# Side-chain swaps in a minibinder for a Deinococcus tetratricopeptide repeat protein

The target was a tetratricopeptide repeat protein from Deinococcus.

Target sequence: MQSAPSKHAVGSLPTDIVALRISHCRAEHAEGGAQYHLAVRHYRDCLEAAERREDARATQFFALKLAACYDMMGFAEKADEFRALASTDLGDTPLLG

Starting binder sequence: FEAKKRRLIELANELQRLGRQLKASSDPAEQAELIRQIGEVKAKIEAVINQSPDAFRTEDDPDIVRILNIFFDVSLYAFQLQ

Modelled complex:
């Protein structure tokens, strides 16, 4: 992996805590303005990053925020899916080798 | 960029203070007012960040990390009460 042409500086986007927190700020801003379609897109970015970091508290928080946004949009079935995700034990698939 | 960072520090300190007051409160009316004030301070933080996207993107600045962690921690706690 040492000679890869790292043009993207990958560590600054998907695993960068600053980038994750900025996405959270954008999601909250859109939600406060009732732009739930935009808020959902930003919260999904947050959720994916939290899952990649294996941060169970953040994963639960963003899943519940997504559920709340979908409830506001009238999409109760999607909201239930994300609430179920928030209740799931995230440590049920360890890869041993 | 320093002036905007100082303003973010002030806003984050205020947000943290409101979060501590919310954590200590057991009065629903007081909690609702604190949650409203938290929302206003968060909106100010969001506005500053959106005005200066370049200043916060590439810095491993401990102050920026602290500001953003306070934003997340208070948001989480306020949401659990709501």

All the structures and binding effects described here came from computer predictions of the complex, not from measurements.

## The binder's third helix and target R21

The first round made the swap F72H in the binder's third helix, where the phenylalanine lay against target residues R21, H24, A58, F61 and F62. The variant came out ahead in the prediction and became the reference, the design on which further swaps were made and judged. H72 kept only the packing with R21 and F62, while elsewhere binder P53 met target R26 and binder L68 reached target I22. A smaller, more polar ring may suit a site that mixes charged and aromatic groups, though the added contacts could also have contributed.

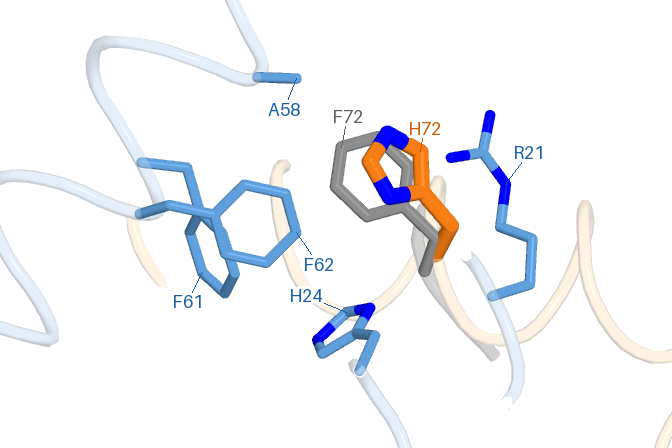
F72H beside target R21, H24, A58, F61 and F62, with the old side chain in gray, the new one in orange and target residues in blue. In every panel, a dashed line is a polar contact in that particular model; the discussion ignores those that don't recur across predictions.

With H72 in place, round two tried N69S, shortening an asparagine one turn away that hydrogen-bonded to target R21. Predicted affinity was essentially unchanged, and the reference stayed. The serine had no lasting contact with the target, which suggests that the hydrogen bond was dispensable.

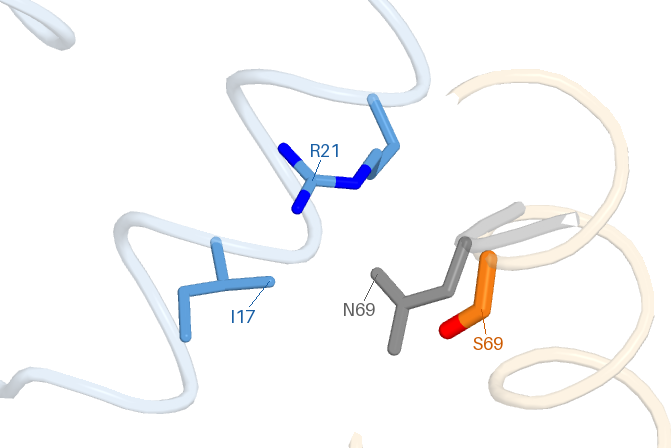
N69S shown with target I17 and R21.

Next, H72Q replaced the histidine ring resting on target R21 and F62 with a flexible amide. By the model, this variant was far less likely to bind. The glutamine hydrogen-bonded to R21 and lay against both R21 and target H24, but no longer touched F62. Polarity alone was apparently not enough, and a flat ring reaching F62 may be part of what the site favors.

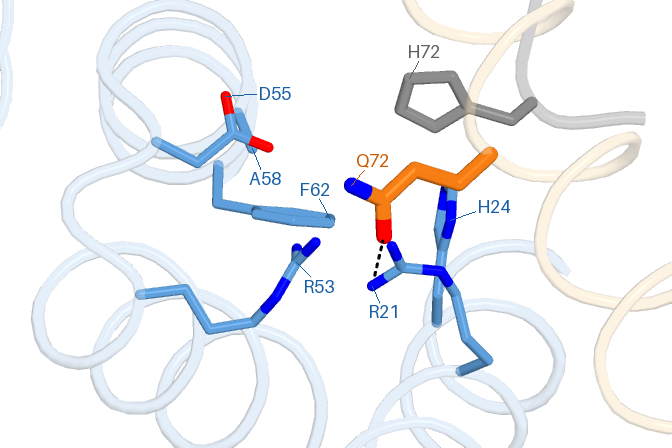
H72Q among target R21, H24, R53, D55, A58 and F62.

## The patch around target V18 and I22

Round four introduced L68H in the third helix, where the leucine nestled against target V18, R21 and I22. The swap was predicted to diminish binding sharply. H68 kept R21 and I22 but lost V18. Around it, binder V65 picked up V18 and binder H72 hydrogen-bonded to target H24, while binder P53 and R57 parted from target R26 and I22, respectively. A polar ring is probably a poor substitute for leucine against the greasy side chains of valine and isoleucine.

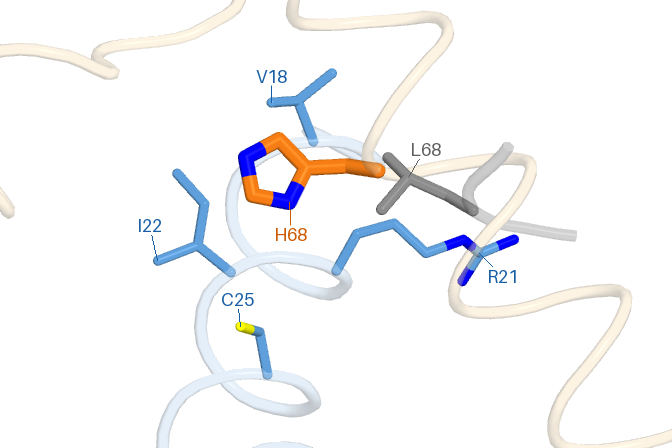
L68H with target V18, R21, I22 and C25.

L68W then put the largest aromatic side chain in place of the same leucine, beside target V18, R21 and I22. It fell far behind the reference in the prediction. The model could not place the binder reliably, so there were no new contacts to interpret. The indole may simply have been too bulky for the space.

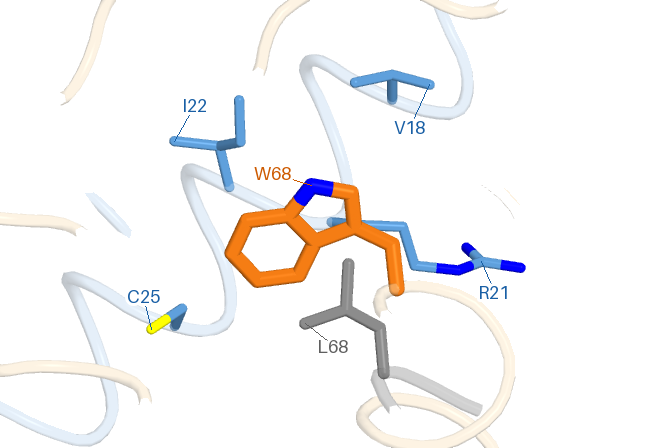
L68W with target V18, R21, I22 and C25.

## The connecting loop and the outer contacts

Round six moved to the loop between the binder's second and third helices with P53D, replacing a proline that leaned on target R26. The prediction put the variant level with the reference. D53 formed a salt bridge with R26, but such pairs often gain little in exposed places, where water already satisfies both charges.

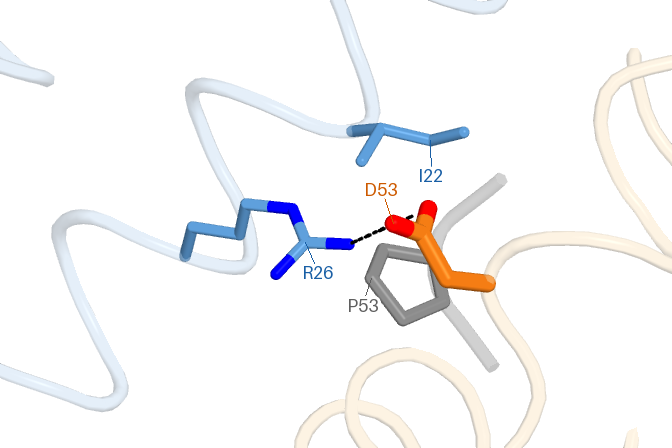
P53D near target I22 and R26.

P53Q exchanged that proline, and its contact with target R26, for a neutral polar side chain. This was expected neither to help nor to hurt. The glutamine also rested against R26, while binder R57 lost touch with target I22. With proline, aspartate and glutamine faring alike, the position looked tolerant, and the proline was retained.

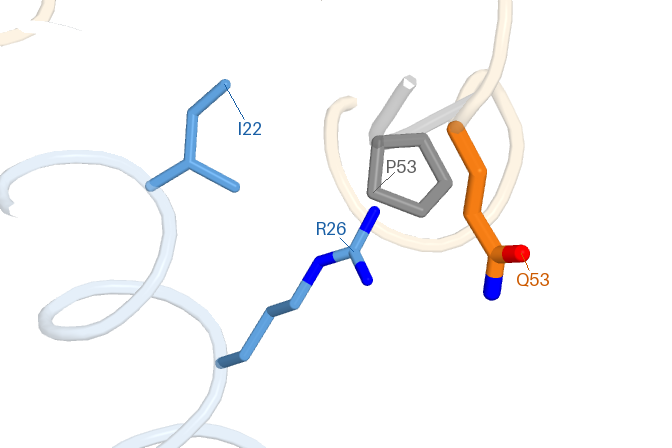
P53Q near target I22 and R26.

Near the end of the third helix, F79V shrank a side chain that spread across target F61, L64 and K65. Predicted affinity was lower. The valine reached only F61, and although binder S75 also came against F61, binder L68 lost target V18. A short, branched side chain probably cannot cover this surface as a phenyl ring does, even though both are hydrophobic.

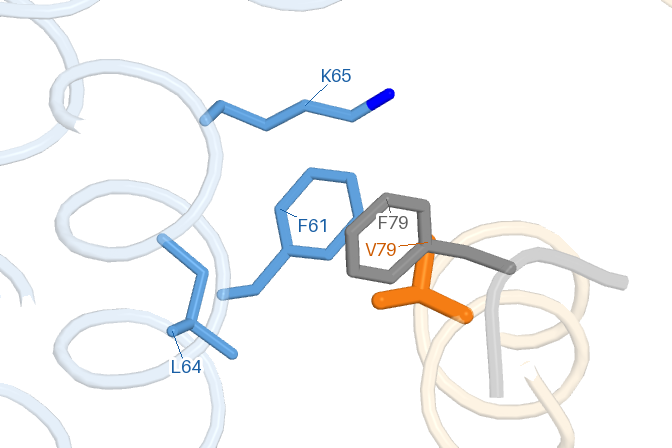
F79V facing target F61, L64 and K65.

Round nine returned to the loop for R57Q. The binder's arginine touched target I22 and sat close to another positive charge, target R26. The variant was about as likely to bind as the reference, by the model, and was not carried forward. Q57 preserved the I22 contact and removed the pairing of like charges, so that repulsion had probably cost little.

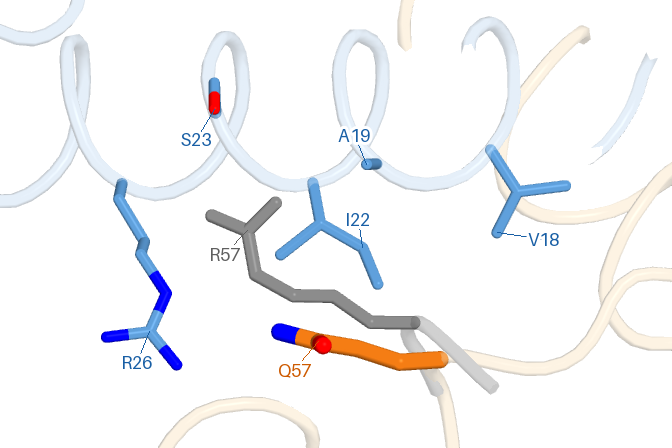
Binder swap R57Q with target V18, A19, I22, S23 and R26.

In the binder's second helix, K42R changed a lysine that formed a salt bridge with target E28. The swap was expected to hurt badly. Arginine made a salt bridge with E28 too, so the contacts do not explain the drop. Its longer reach and broader tip might fit less well, a reminder that keeping a charge does not make a swap harmless.

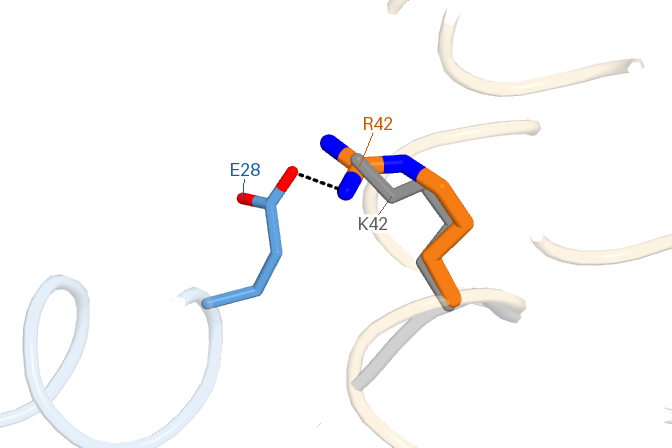
K42R opposite target E28.

## Along target R21, H24 and C25

Round eleven tested N69V, removing the binder asparagine that hydrogen-bonded to target R21. Predicted affinity was far lower, and no trustworthy arrangement of the complex emerged. Serine had given up the same bond without penalty, so its loss is an unlikely cause. More plausibly, valine's nonpolar branching next to the backbone sat badly in the helix or crowded its neighbors.

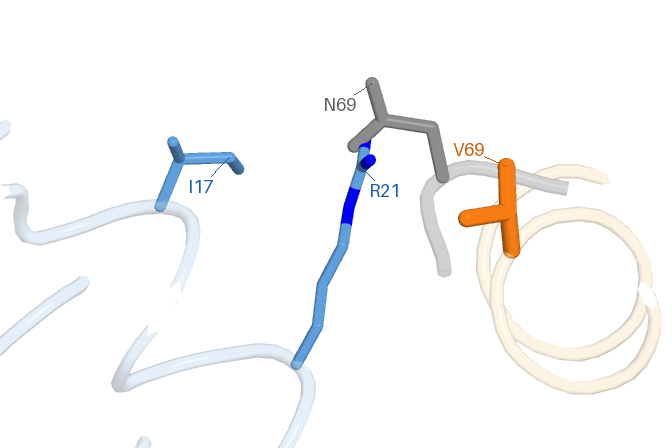
N69V shown with target I17 and R21.

H72E placed a negative charge where the binder's histidine met target R21 and F62. It came out behind in the prediction. The glutamate lay along R21, formed salt bridges with target R21 and R53, and hydrogen-bonded to target H24. Binder E59 also reached target P14, while binder F71 lost target E28. The charge pairing may explain why glutamate fared less poorly than glutamine, but it apparently could not make up for losing the ring against F62.

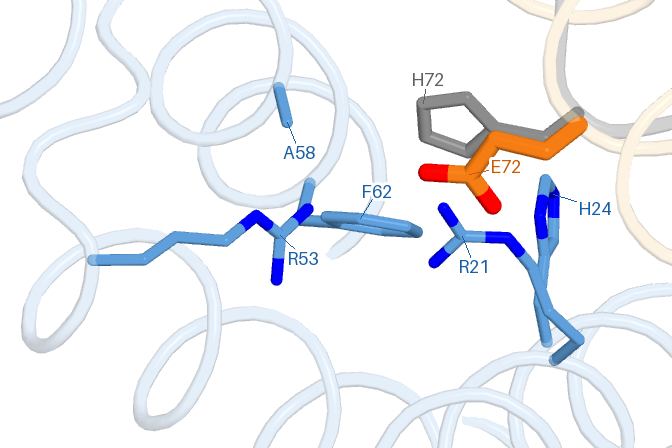
H72E among target R21, H24, R53, A58 and F62.

One position earlier in the helix, F71Y added a hydroxyl to the ring that sat against target H24, C25 and E28. This was predicted to boost binding, and the design carrying F71Y/F72H became the reference. Y71 stayed on H24 and C25, dropped the E28 contact and showed no hydrogen bond of its own to the target. A polar tip may be more comfortable in these partly polar surroundings, but the contacts offer no clear reason for the gain.

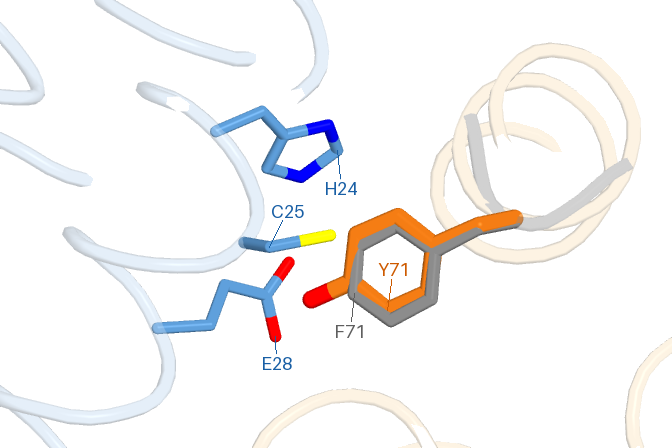
F71Y with target H24, C25 and E28, the old binder overlaid on the new pose.

Round fourteen made the swap H72D. In the updated reference, the histidine touched target R21 and F62 and also hydrogen-bonded to target H24. The model rated the variant less likely to bind. Aspartate kept the H24 bond and the R21 packing, and added a salt bridge to R21, but it missed F62. As with glutamine and glutamate, polar contacts seemed unable to replace the ring.

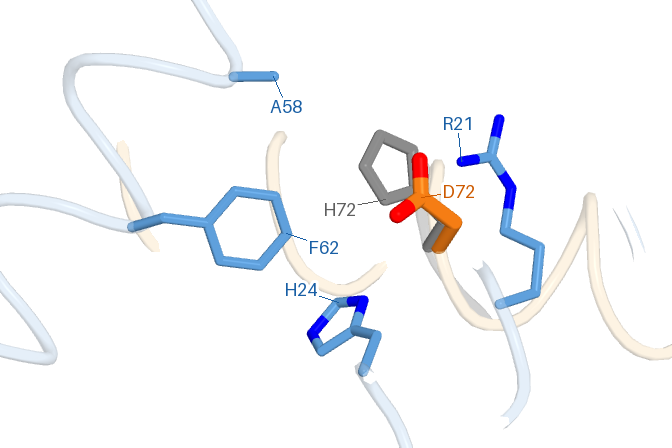
H72D among target R21, H24, A58 and F62.

## The N-terminus, outside the contact surface

F1N altered the binder's first residue, a phenylalanine with no persistent contact with the target. The variant came out far ahead in the prediction, making F1N/F71Y/F72H the reference. N1 did not settle against the target either, so the contacts leave this result unexplained. Trading a greasy terminal group for a polar one might favor the binder's own modelled fold, since asparagine often caps the start of a helix, but that is conjecture.

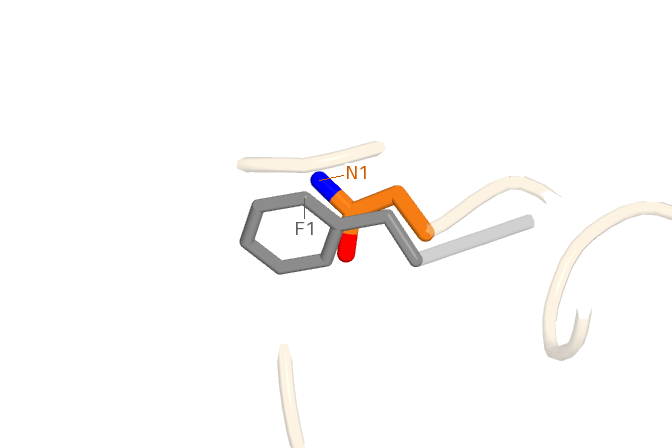
F1N at the binder's N-terminus, with no target residue near enough to show.

## The leucines of the third helix

Round sixteen tried L68F on the new reference, whose leucine still lay against target V18, R21 and I22. The swap was predicted to diminish binding. F68 kept those partners and added target C25, while binder R57 touched I22 and binder E59 both contacted target I17 and hydrogen-bonded to its backbone. Binder N69, however, lost its bond to R21. Given the results for histidine and tryptophan, a rigid ring here may force adjustments that extra contacts do not repay.

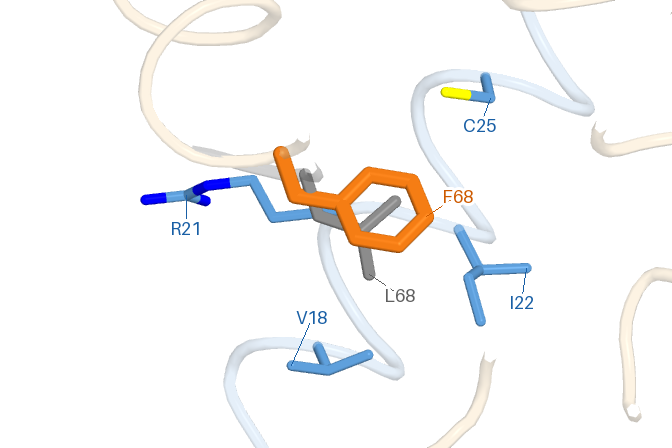
L68F with target V18, R21, I22 and C25.

L68V instead shortened the side chain that spanned target V18, R21 and I22. Predicted affinity held about steady, and leucine stayed in the reference. Valine kept R21 and I22 but no longer reached V18. Histidine had shown the same direct contacts and fared far worse, which suggests that a compact aliphatic shape matters more here than touching V18.

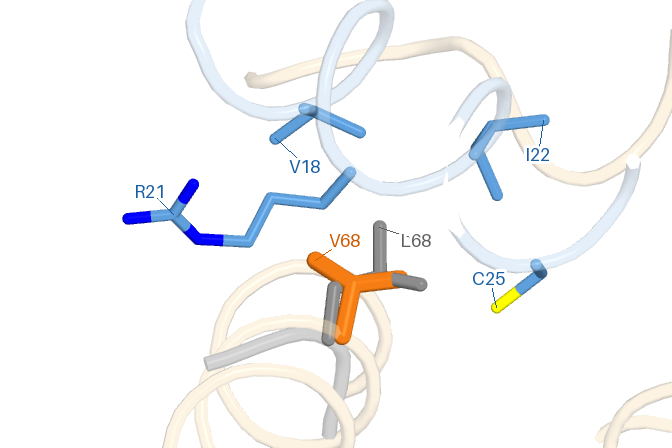
L68V with target V18, R21, I22 and C25.

Two turns along the helix, L76K put a positive charge in place of a leucine that rested on target A58 and F61. By the model, binding became much less likely. The binder's placement was too uncertain to assign contacts to the lysine. Burying a charge against these nonpolar residues would probably be costly.

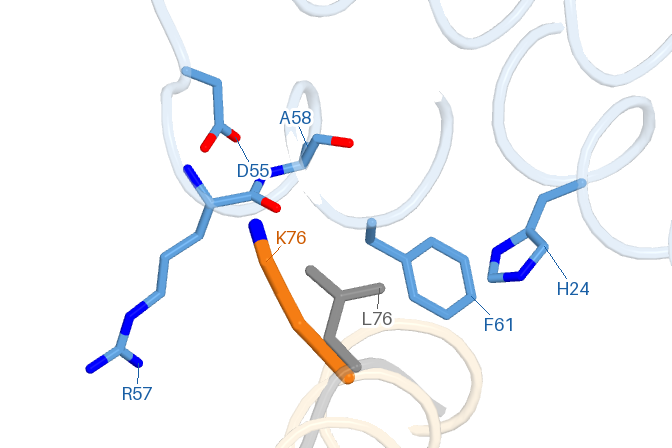
L76K overlaid on the earlier design's pose, with target H24, D55, R57, A58 and F61.

L76D tried the opposite charge at that leucine, again facing target A58 and F61. This variant landed far behind in the prediction. The binder shifted on the target, and the aspartate made no consistent contact with it. Since both charges fared so poorly, the position most likely needs a hydrophobic side chain.

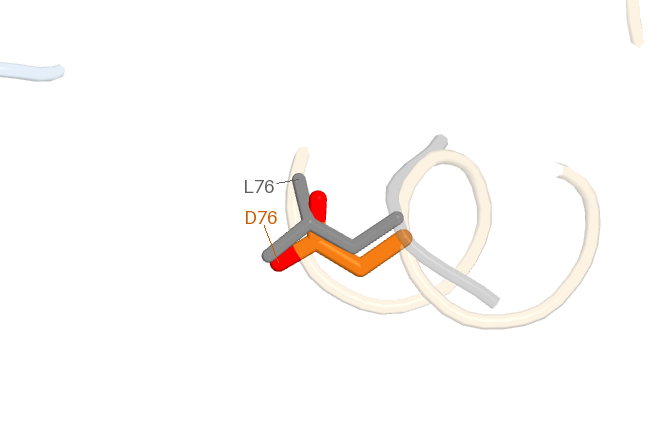
L76D with the old binder overlaid on the new pose and no target residue near enough to show.

## The interface as a whole

The best design overall carried F1N/F71Y/F72H. It came out far ahead of the starting binder in the prediction, and its interface was modelled with confidence.

Final binder sequence: NEAKKRRLIELANELQRLGRQLKASSDPAEQAELIRQIGEVKAKIEAVINQSPDAFRTEDDPDIVRILNIYHDVSLYAFQLQ

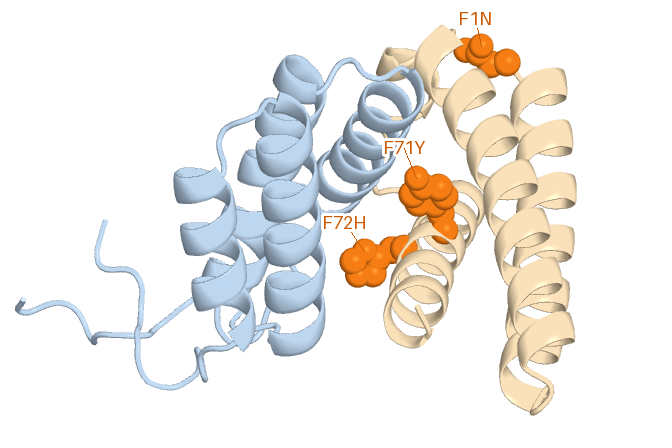
The final complex, with the target in pale blue, the binder in pale orange and the side chains changed by F1N/F71Y/F72H as orange spheres.

Against this target, the predictions favor a binder whose third helix supplies hydrophobic side chains of well-matched size. Binder position 68 suits leucine or valine beside target R21 and I22. Position 76 suits leucine against target A58 and F61, and position 79 does better with phenylalanine than valine across target F61, L64 and K65. Between the leucines, the preference is for rings with some polarity: tyrosine at 71 on target H24 and C25, and histidine at 72, touching target R21 and F62 while hydrogen-bonding to H24.

On the binder's second helix, the predictions favor lysine at 42 as the partner for target E28. Binder E46, I49 and N50 add packing along target I22, C25, E28 and H29, though they were never varied. Binder loop positions 53 and 57 tolerated the swaps tried, position 69 accepted asparagine or serine, and asparagine was strongly preferred to phenylalanine at the N-terminus, away from the interface.

The binder changes that the predictions argue against are rings at 68, valine at 69 or 79, glutamine or an acid at 72, either charge at 76, and arginine at 42. New salt bridges never raised predicted affinity in this series, so the model appears to favor side chains that fit the local shape over those that merely add a charge pair.